# Side-chain swaps in a minibinder against ribosomal protein bS20

The target is the bacterial small ribosomal subunit protein bS20.

Target sequence: MPTTKSAKKRLRQSNEKRAINRATKSSVKTQIRKVREAVTAGDFTTATTEFNKAASKLDRAGAKRVIHPNVASRTKSRLSAMLKKAKAAKPAT

Starting binder: HREGIRLVYAIVRLIIAISATRTRRIYDIAARLRAAVKAAGAGPDAVDDADDRIDDRAEGAVDRVIDINSRGLKAANRLLRLLQ

Predicted complex (target, then binder):
């Protein structure tokens, strides 16, 4: 528990940073969800657009160290591979 | 072979429709769970923990939907090549 002025400041700043990180993580997760929804709907035009947005958000989150840069890079790679695999599986018309 | 090809395309449409419906339902359930945790007045740490668990489960479920869909579509493609 905080018992000094310095300890109280540290707790407040920690809470504020946690809230900012939570918002950033939530934004990234939302964008990833949009990619997955588009893929399962077979809408690869939307999936590609949303993937580009997700990649940008992952890069920013990694740069700010909200998400470890290696996690951001690995997540991007997994999404890209999933998108490519799903596009290849769809029958040509 | 024409009726076989039409049947395969009908199956492809069904796979996509089922996959899209399942995905929407998974995320809809996740959204309801998040709302319920907030409505219960859980503290910020409990809300964060619940969000992480809900997201992990939803992502896993949707990944399984995508995997099953991809396998089905690959099988349909193989069958179409044999029929054409």
């Amino acid at each position: 528990m905080p018992t000094t002025k310095s300890a109280k400041k540290r707790l407040r700043q920690s809470n504020e940073k946690r809230a900012i990180n939570r918002a950033t993580k939530s934004s990234v997760k939302t964008q990833i969800r949009k990619v997955r929804e588009a893929v399962t709907a077979g809408d690869f035009t939307t999936a590609t657009t949303e993937f580009n947005k997700a990649a940008s958000k992952l890069d920013r989150a990694g740069a700010k160290r909200v998400i470890h840069p290696n996690v951001a890079s690995r997540t991007k790679s997994r999404l890209s591979a999933m998108l490519k695999k799903a596009k290849a599986a769809k029958p040509a018309t | 072979h024409r009726e076989g090809i039409r049947l395969v395309y009908a199956i492809v449409r069904l796979i996509i429709a089922i996959s899209a419906t399942r995905t929407r339902r998974i995320y809809d359930i996740a959204a309801r769970l998040r709302a319920a945790v907030k409505a219960a007045g859980a503290g910020p740490d409990a809300v964060d923990d619940a969000d992480d668990r809900i997201d992990d489960r939803a992502e896993g479920a949707v990944d399984r939907v995508i995997d099953i869909n991809s396998r089905g579509l690959k099988a349909a493609n193989r069958l179409l090549r044999l029929l054409q």

Every structure here is a computer model, and every effect on binding is predicted from those models rather than measured.

## L73Y

What happens when leucine 73, on the binder's second helix, becomes tyrosine? The design ranks far higher. Leucine rests against target A89 and P91, while tyrosine also reaches K90. Its broad ring probably covers more of this stretch, where the target's helix gives way to a loop. Although binder D45 and D48 lose contacts with target R18 and R22, L73Y becomes the parent, the design on which further swaps are made.

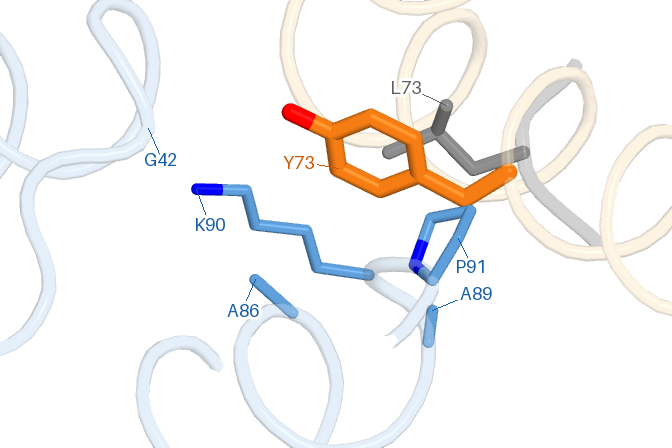
L73Y, with the old side chain gray, the new one orange, and target G42, A86, A89, K90 and P91 blue. Throughout, dashed lines are the polar contacts of just the one model drawn; the text follows the consensus of the predictions, so the two can differ.

## Y27Q/P44I

How does the binder fare with glutamine at 27 and isoleucine at 44? It underperforms badly in silico. In the parent, Y27 on the first helix lies against target R33 and E37, while P44 only grazes target R22. The variant cannot be placed reliably on the target, and neither swap can be blamed alone.

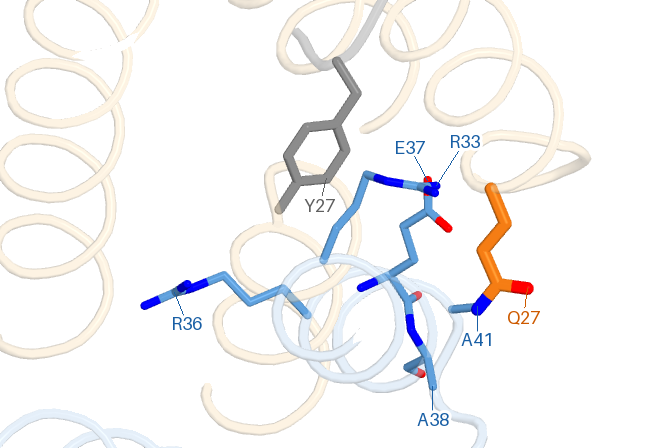
Y27Q laid onto the parent's pose, near target R33, R36 and E37.

## D67M

Does it matter if aspartate 67 turns into methionine? The rank hardly moves, so the parent stays. The aspartate just brushes target K85, and methionine finds no lasting partner, suggesting that this second-helix position contributes little.

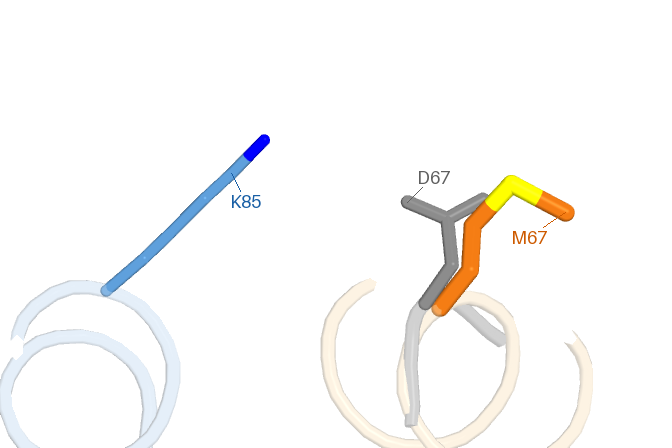
D67M beside target K85.

## Y73Q

What does glutamine do in place of tyrosine 73? The predicted effect is strongly negative. Glutamine still meets target A89 and P91 but lets go of K90. A narrow, polar side chain seems a poor substitute for the ring, even with new salt bridges elsewhere.

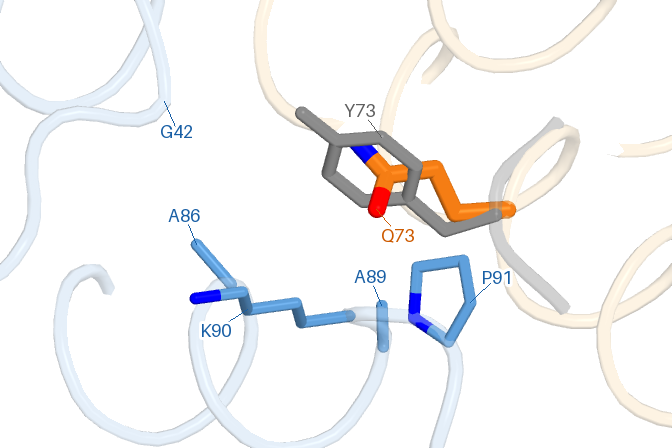
Y73Q among target A89, K90 and P91.

## Y73R

And arginine at the same position? It too ranks far lower. Arginine keeps target A89, touches F44 and hydrogen-bonds to the backbone of A86, but leaves K90 and P91. The new contacts apparently cannot replace coverage of the target's loop.

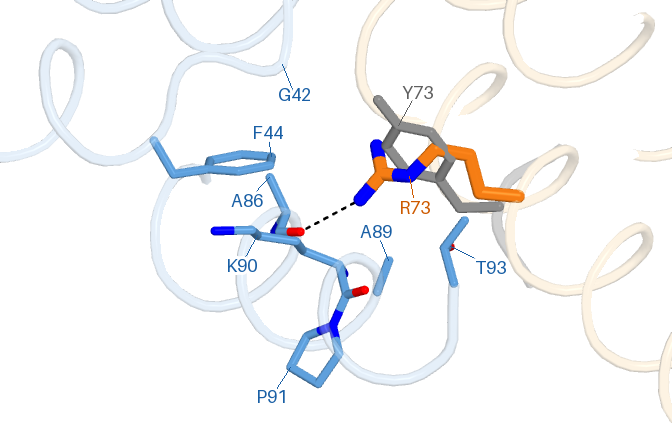
Y73R with target F44, A86, A89, K90 and P91.

## T23I

What follows when threonine 23, on the first helix, becomes isoleucine? The swap is expected to hurt a great deal. Threonine nestles against target E37 and T40 and hydrogen-bonds to T40. Isoleucine is bulkier and has no hydroxyl, which may be why the variant has no dependable modelled position on the target.

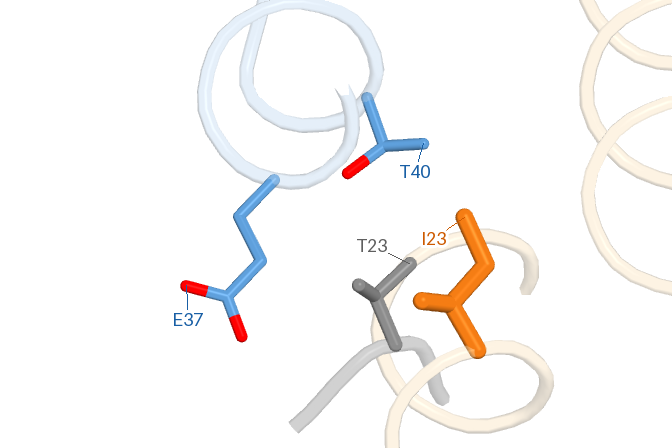
T23I next to target E37 and T40.

## Y9W/Y27W

Suppose tyrosines 9 and 27 both grow into tryptophan: what then? The pair is far inferior by the score. W9 adds contact with target P91 but gives up the hydrogen bond to the backbone of A92. W27 keeps target R33 and E37 and gains a hydrogen bond to E37. Elsewhere some packing is lost, and binder R34 comes close to the like-charged target R33. The larger rings may disturb the fit, though their effects cannot be separated.

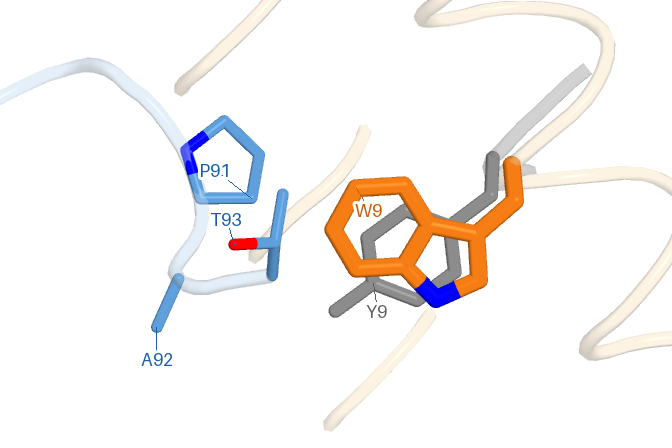
Y9W alongside target P91, A92 and T93.

## A20Q/Y73F

Where does a design with glutamine at 20 and phenylalanine at 73 land? About level with the parent, which is retained. Q20 touches target A41 as alanine does, and F73 covers target A89, K90 and P91 as tyrosine does. Unless the swaps offset each other, the ring at 73 seems to matter more than its hydroxyl.

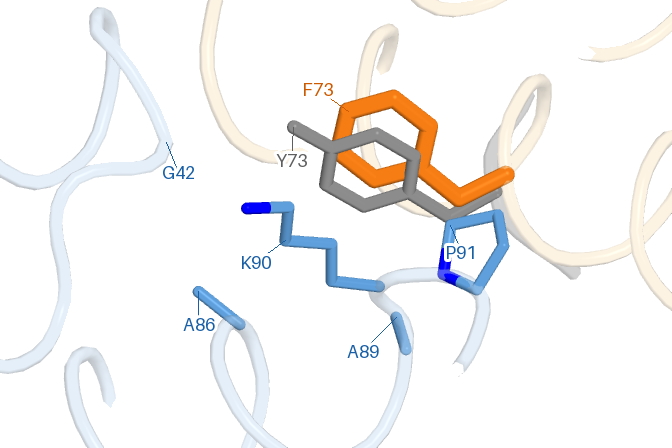
Y73F with target A89, K90 and P91.

## Y73I

How does isoleucine compare with tyrosine at 73? It underperforms by a wide margin in silico. Both touch target A89, K90 and P91, so their partners do not explain the gap. Binder N77 does lose its packing against P91, and a branched side chain may fit the loop less well than a flat ring.

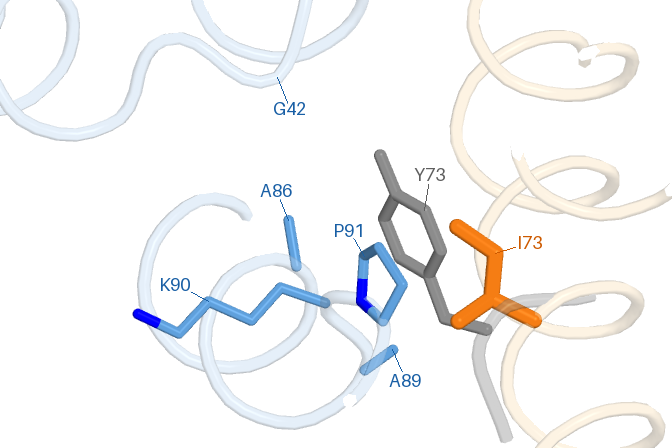
Y73I near target A89, K90 and P91.

## Y9T

What if tyrosine 9 shrinks to threonine? The design ranks lower. From the first helix, tyrosine reaches target A92 and T93 and hydrogen-bonds to the A92 backbone. Threonine also carries a hydroxyl but makes no persistent contact, presumably because it is too short.

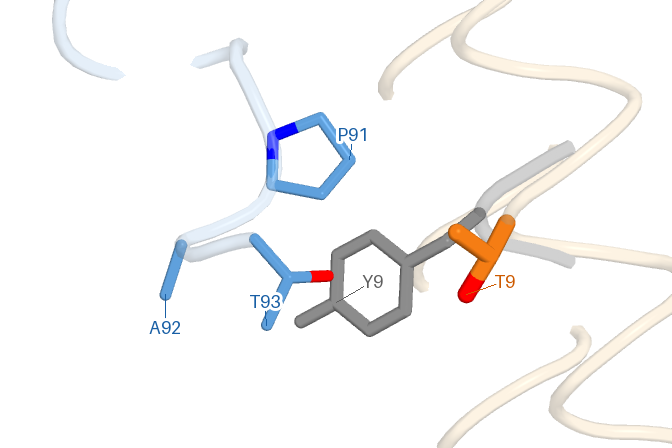
Y9T with target P91, A92 and T93.

## D63Y

What comes of trading aspartate 63 for tyrosine? The predicted effect is large and negative. Aspartate forms a salt bridge from the second helix to target R36, whereas tyrosine leans on R36 and M82. Pairing with the arginine's charge appears to be worth more here than added surface.

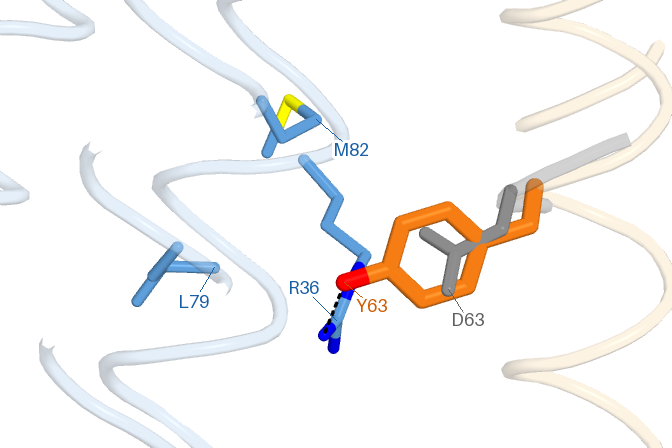
D63Y among target R36, L79 and M82.

## Y27D

How does aspartate serve at position 27? This design ranks far below the parent. The ring that lies along target R33 and E37 is gone, and no trustworthy arrangement of the complex emerges. As a lone swap, it shows that position 27 matters to the prediction. A short acid probably cannot span that surface and may repel E37.

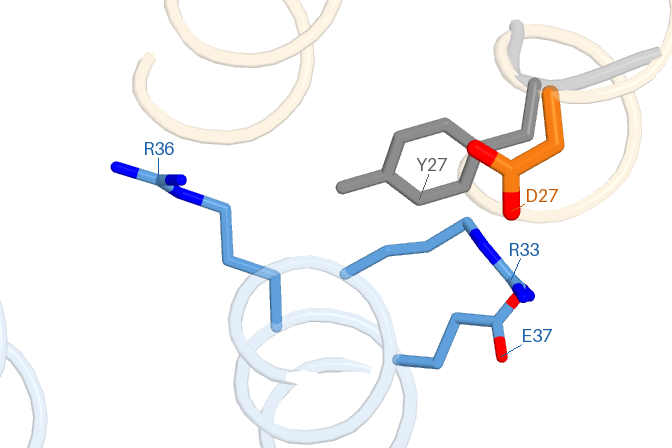
Y27D laid onto the parent's pose, with target R33, R36 and E37.

## Y27H/Y73S

What about histidine at 27 together with serine at 73? The combination is expected to hurt considerably. Histidine holds on to target R33 and E37 and adds a hydrogen bond to E37. Serine keeps only target A89, abandoning K90 and P91. That loss fits the pattern at 73, but histidine may share the responsibility.

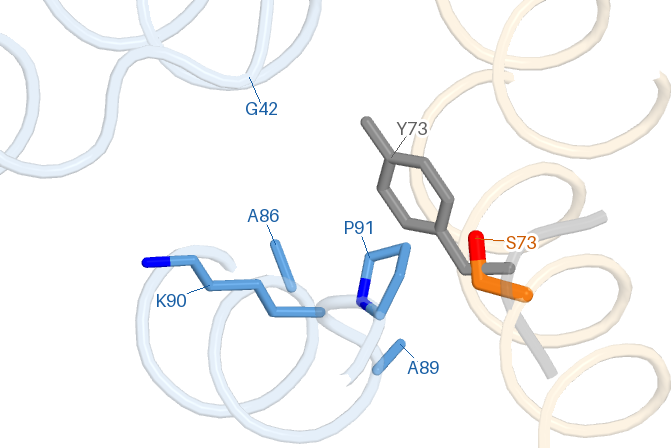
Y73S with target A89, K90 and P91.

## E59D

Does shortening glutamate 59 to aspartate make a difference? Yes, the design outperforms the parent in silico. Either acid sits against target R36 and forms a salt bridge with it. Elsewhere, binder D48 regains packing against target R22 while binder V12 slips off target P91. The shorter acid may hold its bridge with less flexibility to give up, but the contacts offer no clear explanation. The parent is now L73Y/E59D.

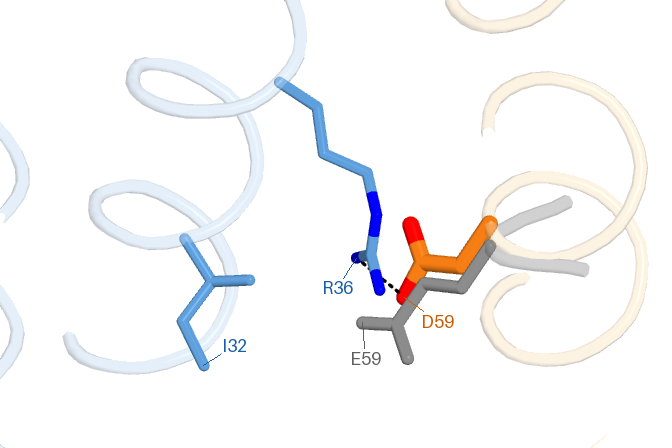
E59D beside target I32 and R36.

## Y27L/D48L

What happens with leucine at both 27 and 48? The result is much inferior by the score. The swaps remove the ring beside target R33 and E37 as well as the acid that pairs with target R22, and the binder's placement becomes uncertain. Either loss could be responsible.

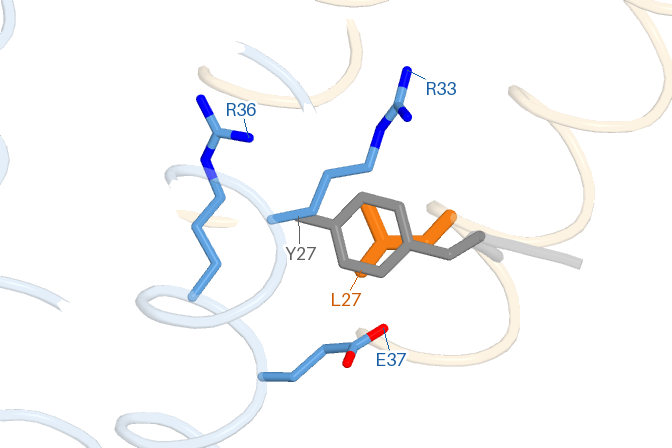
Y27L near target R33, R36 and E37.

## I66W

How does the interface respond to tryptophan in place of isoleucine 66? The design ranks much lower. Isoleucine, on the second helix, fits among target V39, T40 and M82. Tryptophan touches R36 and M82, with the whole binder sitting differently, which suggests the ring is too large for the original space.

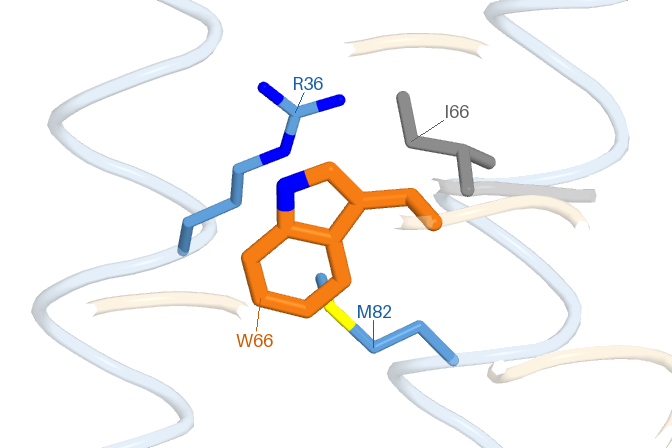
I66W, with the old binder laid onto the new pose, beside target R36 and M82.

## S19N

What does asparagine do in place of serine 19? Its predicted effect is negative. Both residues merely skim target T40 from the first helix, so the contacts leave this drop unexplained.

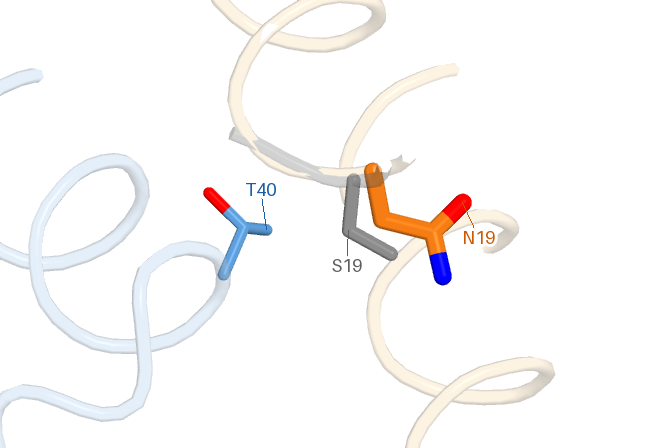
S19N next to target T40.

## S19T/Y73L

And if 19 becomes threonine while 73 returns to leucine? The design underperforms heavily in silico. Threonine settles more closely against target T40, but leucine touches only target A89, losing K90 and P91. Given the earlier comparison of leucine with tyrosine, the missing ring is the likelier cause, and the effect of S19T alone is unknown.

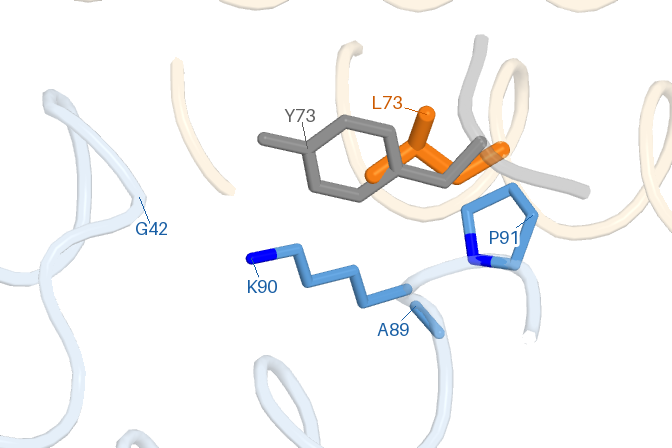
Y73L with target G42, A89, K90 and P91.

## N69Q/S70I

What do glutamine at 69 and isoleucine at 70 do side by side on the second helix? The design ranks higher, and both swaps are kept. N69 scarcely reaches target T40, whereas the longer glutamine lies against it and hydrogen-bonds to its backbone. S70 only grazes target A86 and A89, whereas isoleucine presses against K85 and A86. Binder V12 and I66 also recover contacts with target P91 and R36, respectively. Both swaps plausibly close gaps, though neither can be credited alone.

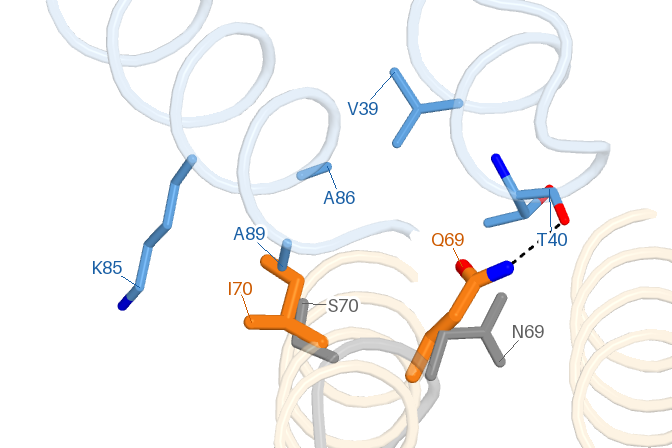
S70I and N69Q with target V39, T40, K85, A86 and A89.

## L73Y/E59D/N69Q/S70I

The best design overall carries these four swaps. It ranks far above the starting binder, and its interface is predicted with confidence.

Final binder: HREGIRLVYAIVRLIIAISATRTRRIYDIAARLRAAVKAAGAGPDAVDDADDRIDDRADGAVDRVIDIQIRGYKAANRLLRLLQ

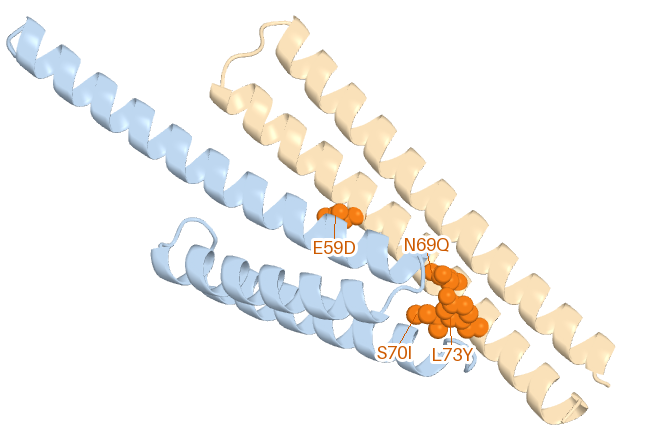
The whole final complex, with the target pale blue, the binder pale orange and the side chains that differ from the start as orange spheres.

## What does bS20 want from a binder?

The predictions favor an aromatic ring at binder position 73, spread over target A89, K90 and P91. Tyrosine has the clearest support, and phenylalanine looks comparable. Nearby, binder Y9 and N77 hydrogen-bond to the target's backbone at A92 and A89.

Along the first helix, they favor threonine at 23, bonding to target T40, and tyrosine at 27, against target R33 and E37. On the second helix, acids face the target's basic residues: binder D48 meets R22, D52 and D55 meet K29, and D59 and D63 meet R36, with aspartate preferred to glutamate at 59. A medium-sized hydrophobic residue suits binder position 66, and the Q69/I70 pair extends the modelled contact to target T40, K85 and A86.

The swaps expected to hurt are those that remove the ring at 9, 27 or 73, replace the hydroxyl at 23 or the charge at 63 with bulk, crowd 66 with tryptophan, or put asparagine at 19.